Mutating an antibody against a bacterial PAS domain protein

The target is a bacterial PAS domain S-box protein, or possibly just one domain of it. The site in question is a patch of strands and loops flanked by helices, where charged side chains are mixed with a few hydrophobic ones.

The target sequence is: MQNELLSEAILDQIADAVIYADRSGDIARWNRASVAMFGFSSEEALGQRLDLIIPEHLRAPHWRGFDAAMSTAVMKLQGRPTLTQALHKSGRKLYVEMTFALVKGDDDNVLGAVAMARDVTERIERERSAARTT

The binder is an antibody Fv, made of the variable domains of a heavy chain (HC) and a light chain (LC).

The starting design is: VH: QVQLVQSGAEVKKPGASVKVSCKASGYTFTYYYINWMRQAPGQGLEWMGWIYPKTGDTKYADKFQGRVTFTLDTSISTAYMELSRLRSDDTAVYYCARKDQDLVGLDYWGQGTLVTVSS VL: DVVMTQSPLSLPVTLGQPASISCRSSQSLPKSGRPPRLHWYLQKPGQSPQLLIYKVSNRASGVPDRFSGSGSGTDFTLKISRVEAEDVGVYYCMQNTHYPPTFGQGTKLEIK

This is the structural model for those sequences.
Amino acid sequence: MQNELLSEAILDQIADAVIYADRSGDIARWNRASVAMFGFSSEEALGQRLDLIIPEHLRAPHWRGFDAAMSTAVMKLQGRPTLTQALHKSGRKLYVEMTFALVKGDDDNVLGAVAMARDVTERIERERSAARTT
Amino acid sequence: QVQLVQSGAEVKKPGASVKVSCKASGYTFTYYYINWMRQAPGQGLEWMGWIYPKTGDTKYADKFQGRVTFTLDTSISTAYMELSRLRSDDTAVYYCARKDQDLVGLDYWGQGTLVTVSS
Amino acid sequence: DVVMTQSPLSLPVTLGQPASISCRSSQSLPKSGRPPRLHWYLQKPGQSPQLLIYKVSNRASGVPDRFSGSGSGTDFTLKISRVEAEDVGVYYCMQNTHYPPTFGQGTKLEIK
């Protein structure tokens, strides 16, 4: 009981966005940093599909990778920072660096996937602006 | 074998509350969402919301927001639905059902609980 | 909310004949690299609903192969190749692609 309260507080107060999705791809954890980064409240995000923050053109490849990870219990990108695009609630485009891990139960059953995300939009936009001047 | 067994029929007066239980067996209770539906006499099915036993998280259909509460007793693998301020149009059979996360469908249903609200 | 419209609402069928039930959604149920979350349930007389077909075309465990599902976009179909006495009941389509989950109004299948 006390360890569960501490774990939830740690998850909620980690500085980077933390998103946990169950096997179906529905959001089951959405920490305080996720609210700040993406604009959706925890109440708005919980139970929604990850499509909530995925640009339409990236949804099909995202779901193929996600579903492969759920069925094979192997995540090719586990722990490796991956640059991708996301959407803020306002419709604004974000560039995020993400790391992913599978979450497994005691019986090696895959329960879902967790991601950490860091907003790198200003860095990416600055780099693109500099490239245009050459 | 997976089974969901609900509490027995109830008769209530308008303005009262009802609490329906749903006891699960044959699977790991905390790994599957429990959804609640109702079916008024001679009518179709209506989704009321879900509870996730692993986390205690709930989602309520807008129509029931503020009147329905889902709770759990994980020590006996049981989910509860409480509907308050009952009206005659709340007369229905209430169902719990397990959501399988791979099928994304409601694969096992309780037997239903008739709640009758009469003045 | 997504409205699911079934037709016909009443379906009398002779034993051994085929049956077909239509389900139309008020909004597209897009694939996005996955099958839409469109399911079919049968509620036999006096029983609770049971899952027949999940994600458009997949038969649930124990469901005979005379049941099949198909469709995309807004139009979905459940077919029974040869109706048997045990198939009597009310058939519901249900979507949980969009929030909130919604059911069709039901199709009552009866034997003539």

Binder residues carry an HC or LC label, and unlabelled residues belong to the target. Numbering runs sequentially along each chain, without a standard antibody scheme. All structures and binding outcomes here are computed, not measured.

In the starting model, the third HC binding loop, CDR-H3, joins CDR-H1 and CDR-L1 around the target segment from D22 to D26. CDR-H2 lies against R29 and L46, while CDR-L1 also reaches the helix carrying W63 and D67. Each mutant is built on the best design so far, called the working design, and compared with it.

The first mutant combines D to G at HC position 102 with G to Q at LC position 33, and with both in place the binder is predicted to bind worse. HC D102, in CDR-H3, forms a salt bridge with R23, while LC G33, in CDR-L1, only grazes A60. The mutant cannot be placed reliably on the target, so its contacts are unknown. Losing the salt bridge is a plausible cause, but adding or removing a glycine also changes how a loop can bend. Neither mutation is kept.

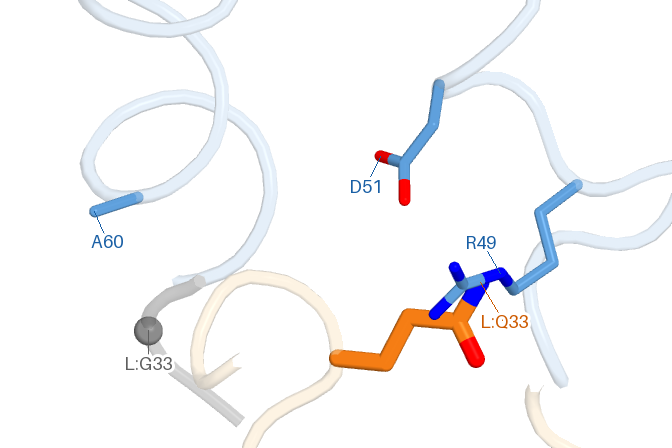
G to Q at LC position 33, laid onto the earlier design's pose near target R49, D51 and A60, with the old side chain in gray, the new one in orange and target residues in blue. Dashes in these pictures mark polar contacts in a single prediction; the description keeps to bonds found in a majority of the models.

For D to T at HC position 102 together with Y to D at LC position 99, the computed verdict is unfavorable. Threonine has no charge to offer R23, and LC Y99, in CDR-L3, has only a glancing contact with Q48 to lose. Again there is no trustworthy model of the complex, and the two effects cannot be separated. The working design stays as it is.

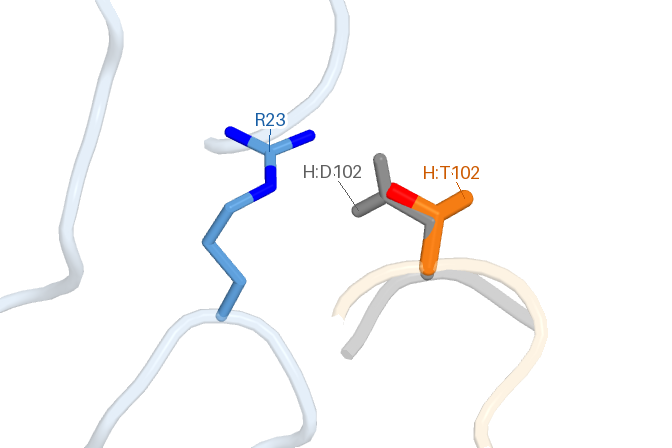
D to T at HC position 102, laid onto the earlier design's pose beside target R23.

Introduced alone, D to E at HC position 102 produces a predicted loss in binding. Glutamate keeps the negative charge that pairs with R23 but carries it one carbon farther out. This suggests that reach or loop shape matters as well as charge, although the mutant's placement is too uncertain to confirm it. The aspartate stays.

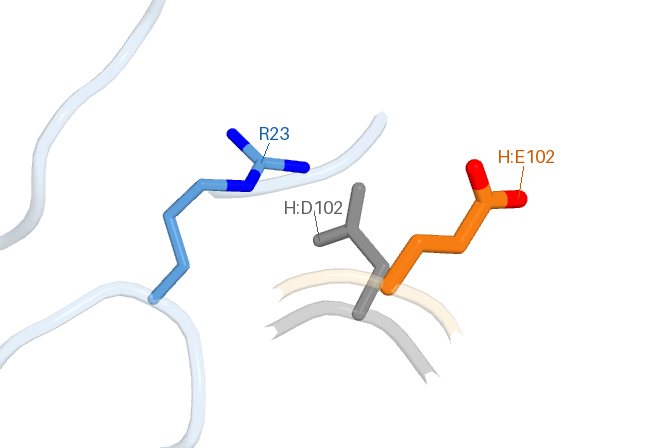
D to E at HC position 102, laid onto the earlier design's pose beside target R23.

If D to Y is applied at HC position 57, binding is expected to go up sharply. HC D57, in CDR-H2, makes a salt bridge with R29, whereas the tyrosine rests against L46. Elsewhere, HC Y52 gains contact with A28, and HC V104 with S24. An exposed salt bridge is often worth little because water already satisfies both charges, so covering a leucine with an aromatic ring may be the better trade. This mutant becomes the working design.

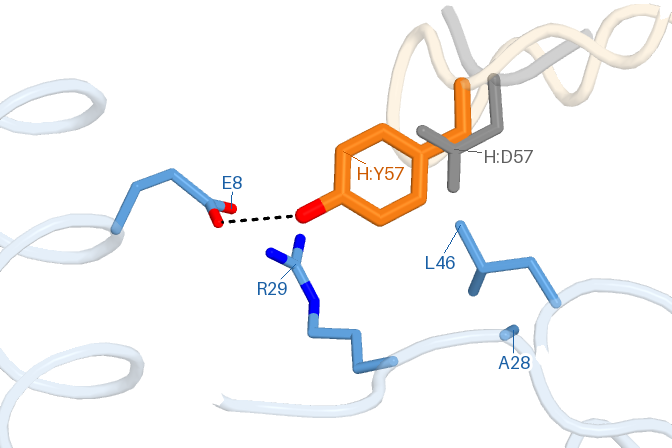
D to Y at HC position 57, with target E8, A28, R29 and L46.

With S to K at LC position 32, the binder is predicted to bind far worse. The small serine in CDR-L1 sits against R59, and lysine brings a positive charge close to that positive arginine. Repulsion is the likely explanation, and the mutation is dropped.

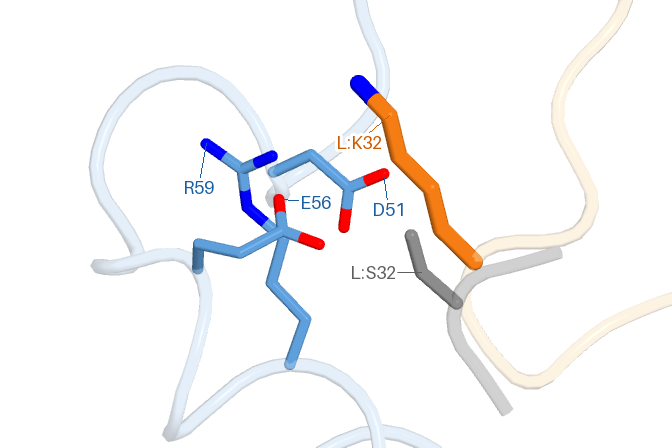
S to K at LC position 32, with target D51, E56 and R59.

The prediction for Y to R at HC position 31 paired with T to D at LC position 97 is neutral. HC Y31, in CDR-H1, hydrogen bonds to D107 and lies against both D107 and L111. The arginine forms a salt bridge with D107 and touches N109 and L111. In CDR-L3, LC D97 turns a faint contact with R49 into a salt bridge, and HC Q101 also settles against R23. The new charge pairs may only repay the cost of shedding water, or the mutations may offset each other. Neither is carried forward.

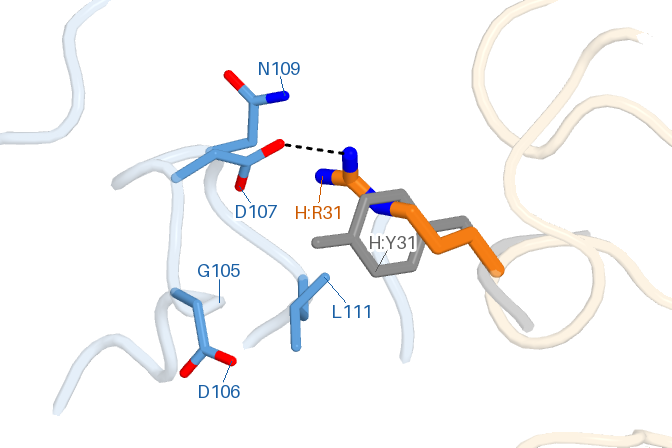
Y to R at HC position 31, with target G105, D106, D107, N109 and L111.

In the working design, Y to F at HC position 33 produces a large loss in modelled binding. This CDR-H1 tyrosine presses against D22 and hydrogen bonds to it. Phenylalanine lacks the hydroxyl and contacts A28 instead, and a new backbone hydrogen bond between HC Q101 and S24 does not make up the difference. The hydroxyl's bond to D22 appears to be an anchor, and the tyrosine is retained.

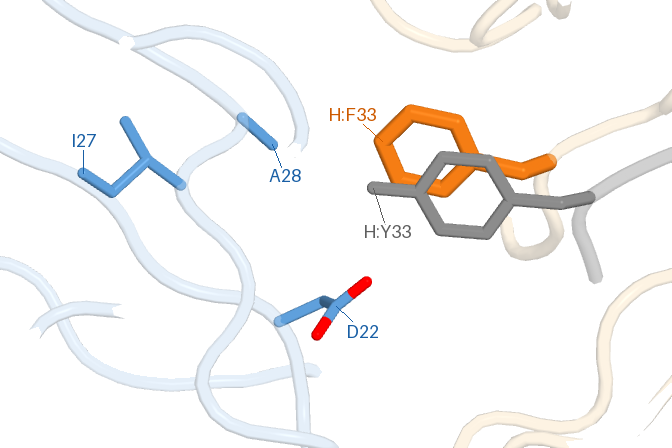
Y to F at HC position 33, with target D22, I27 and A28.

If R to K is applied at LC position 37, predicted binding falls steeply. LC R37, in CDR-L1, forms a salt bridge with D26, hydrogen bonds to the backbone of S24, and lies against R49 despite their like charges. The lysine mutant has no dependable pose. Arginine's broad, flat tip can bond in several directions at once, which lysine probably cannot reproduce here. The arginine stays.

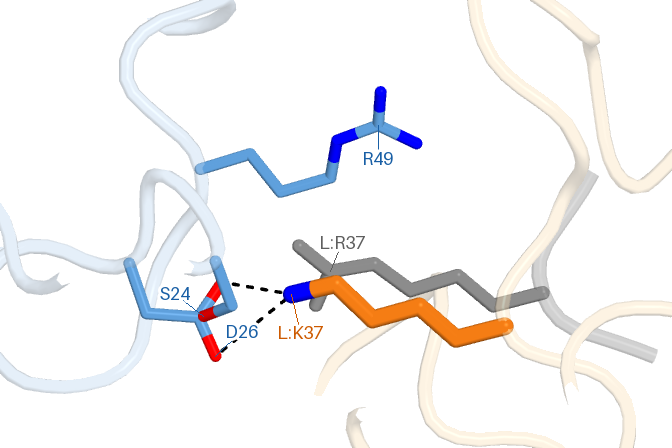
R to K at LC position 37, with target S24, D26 and R49.

With V to H at HC position 104, the binder is expected to bind much more weakly. The valine, in CDR-H3, rests on S24. A larger, more polar histidine may not fit that space, but the complex is too uncertain to show a clash. The mutation is set aside.

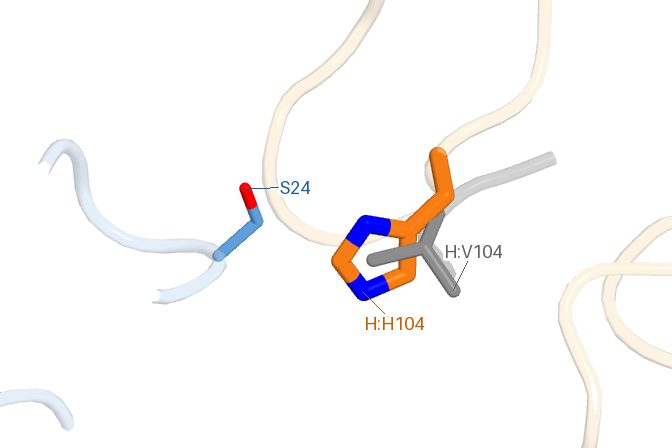
V to H at HC position 104, with target S24.

Taken together, Q to T at HC position 101 and S to R at LC position 32 are computed to be unfavorable. HC Q101, in CDR-H3, touches D22 and hydrogen bonds to the backbone of R23. Threonine still touches D22, but bonds through its own backbone to that of S24. LC R32 reaches E56 for a salt bridge while putting positive charge near R59, where the serine rests. Added contacts from HC Y57 to R29 and HC D102 to R23 do not rescue the pair. Repulsion from R59 would agree with the lysine result, though the HC mutation may contribute too. Both are dropped.

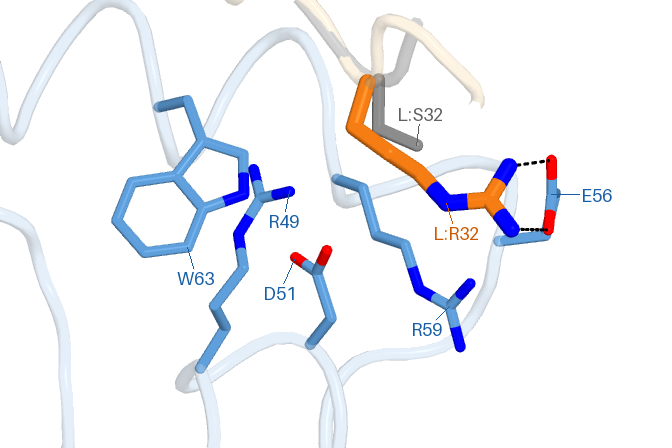
S to R at LC position 32, with target R49, D51, E56, R59 and W63.

Introduced by itself, D to T at HC position 102 lowers predicted binding. The salt bridge with R23 disappears and threonine finds no lasting contact of its own, although HC Y57 picks up R29. Together with the glutamate result, this points to a need for both the charge and the short reach of aspartate, which remains in place.

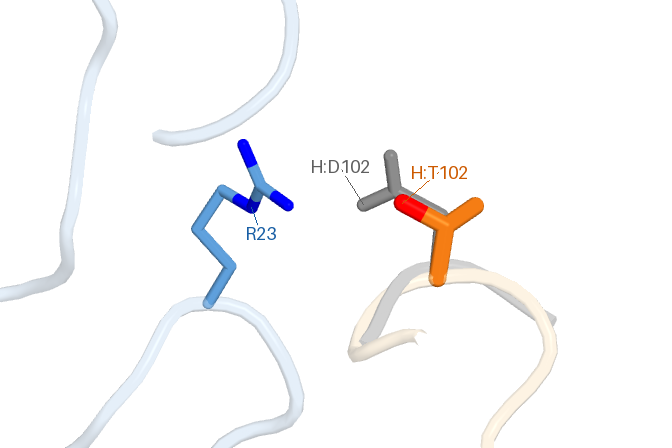
D to T at HC position 102, with target R23.

If T to V at HC position 55 and T to A at HC position 58 are applied together, binding is predicted to go up. Both sit in CDR-H2. HC T55 only brushes A28 and R29, while valine, similar in size but nonpolar, leans on R29. HC position 58 has no consistent target contact before or after. HC K54 now meets L111 and HC Y57 hydrogen bonds to the backbone of G47, while HC V104 loses its contact with S24. The loop may be seated better, but neither mutation can take the credit alone. Both enter the working design.

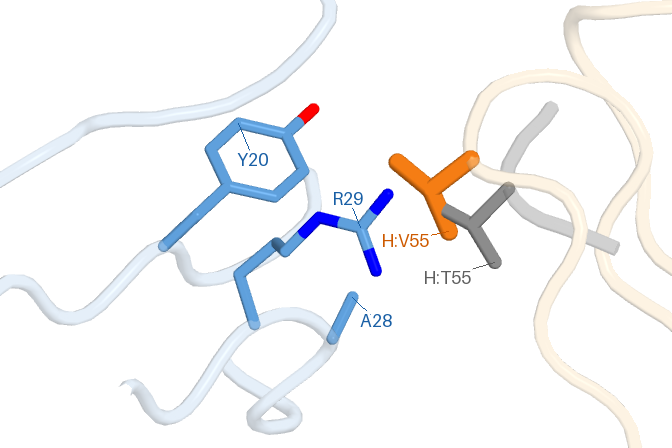
T to V at HC position 55, with target Y20, A28 and R29.

With S to W at LC position 32, the binder is predicted to bind better. In the current working design, the serine just skims D51 and W63. Tryptophan lies against D51 and R59. Its broad, uncharged ring is a good chemical partner for arginine, and it plausibly adds contact without the repulsion that lysine or arginine would bring. This mutation is carried forward.

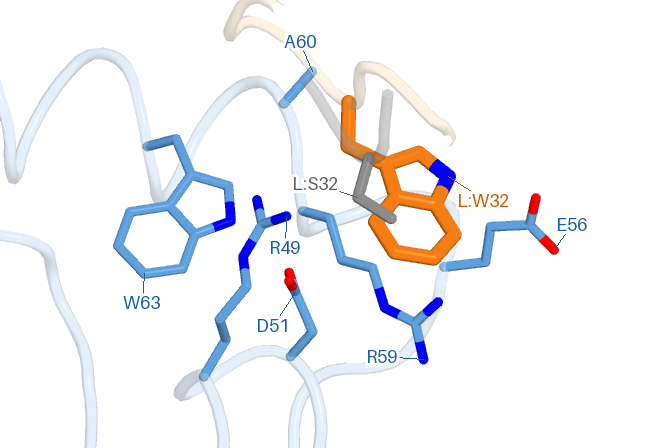
S to W at LC position 32, with target R49, D51, E56, R59, A60 and W63.

For V to N at HC position 104, the computed call is neutral. The valine is back against S24 in the working design's model, and asparagine hardly reaches it. That contact therefore seems to matter little, and histidine's large penalty may reflect bulk more than polarity. The valine is kept.

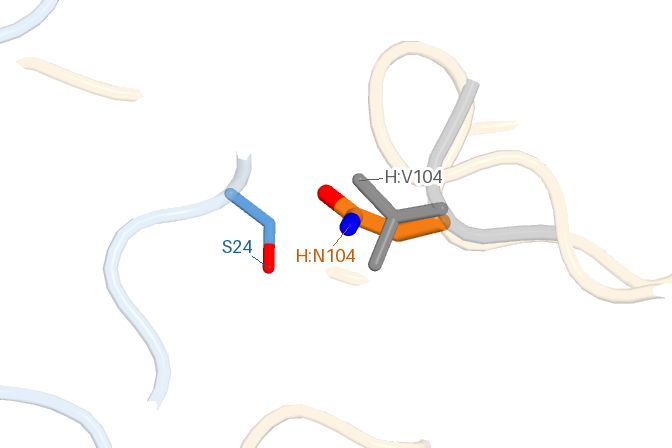
V to N at HC position 104, with target S24.

Brought into the working design, W to N at LC position 32 produces a loss in predicted binding. Asparagine still touches R59 and replaces the ring's contact with D51 by a hydrogen bond, while HC Y57 loses contact with A28. The wide aromatic surface seems to be worth more here than the new bond, and the tryptophan stays.

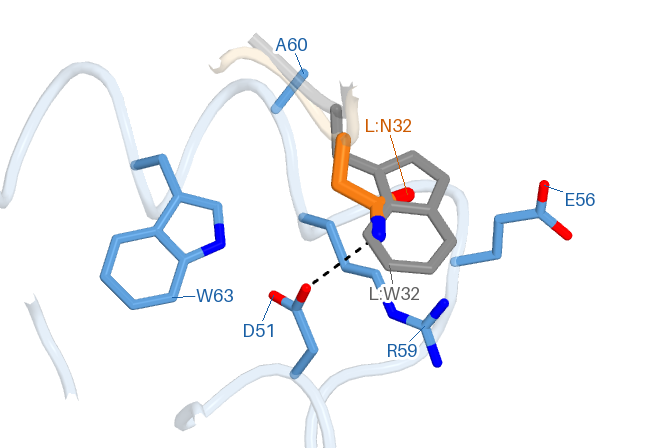
W to N at LC position 32, with target D51, E56, R59, A60 and W63.

If Y to F is applied at HC position 31, binding is expected to go down. Phenylalanine stays against L111 but neither touches D107 nor hydrogen bonds to it. The contacts of HC K54 with L111 and HC Y57 with A28 also disappear. D107 seems to want a polar partner, which would fit the neutral result of the mutant carrying arginine here. The mutation is not kept.

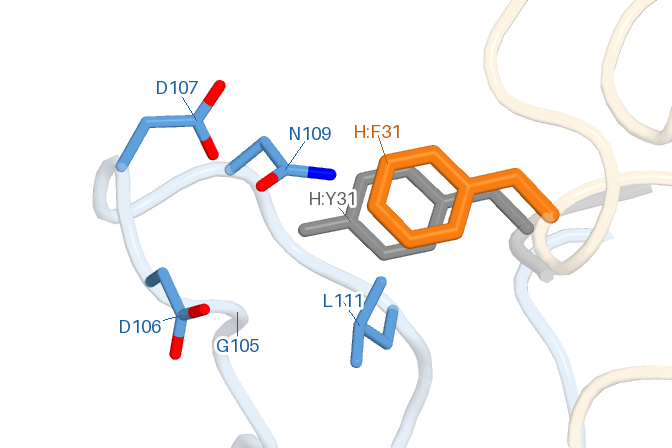
Y to F at HC position 31, with target G105, D106, D107, N109 and L111.

The best design of the series carries T to V at HC position 55, D to Y at HC position 57, T to A at HC position 58 and S to W at LC position 32. It is predicted to bind far better than the start, and its interface is modelled with confidence.

Its sequence is: VH: QVQLVQSGAEVKKPGASVKVSCKASGYTFTYYYINWMRQAPGQGLEWMGWIYPKVGYAKYADKFQGRVTFTLDTSISTAYMELSRLRSDDTAVYYCARKDQDLVGLDYWGQGTLVTVSS VL: DVVMTQSPLSLPVTLGQPASISCRSSQSLPKWGRPPRLHWYLQKPGQSPQLLIYKVSNRASGVPDRFSGSGSGTDFTLKISRVEAEDVGVYYCMQNTHYPPTFGQGTKLEIK

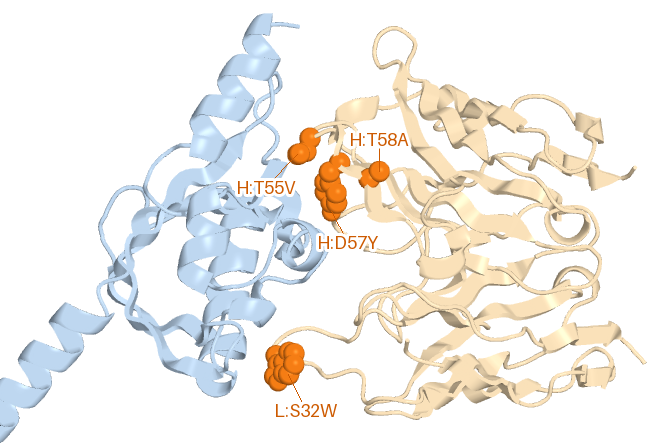
The whole final complex, with the target in pale blue, the binder in pale orange and the side chains that differ from the start as orange spheres.

The predictions favor a binder that meets the segment from D22 to D26 with closely matched polar groups. That means a tyrosine hydroxyl at HC position 33 for D22, a short acid at HC position 102 for R23, and arginine at LC position 37 for S24 and D26. The final model also has HC K99 pairing with D26, LC R34 reaching S24, W63 and D67, and HC K59 bonding to the backbone of E43 and L46, though no mutant tests these.

Around that core, the predictions favor aromatic side chains: tyrosine at HC position 57 over A28 and L46, tryptophan at LC position 32 against D51 and R59, and tyrosine at HC position 31 for both D107 and L111. HC V55 and HC A58 are favored as a pair, perhaps indirectly, since neither is a main contact in the final model. The things to avoid are positive charge at LC position 32, a bulky residue like histidine at HC position 104, and seemingly mild swaps in the polar core, where Y to F, D to E and R to K all weaken predicted binding.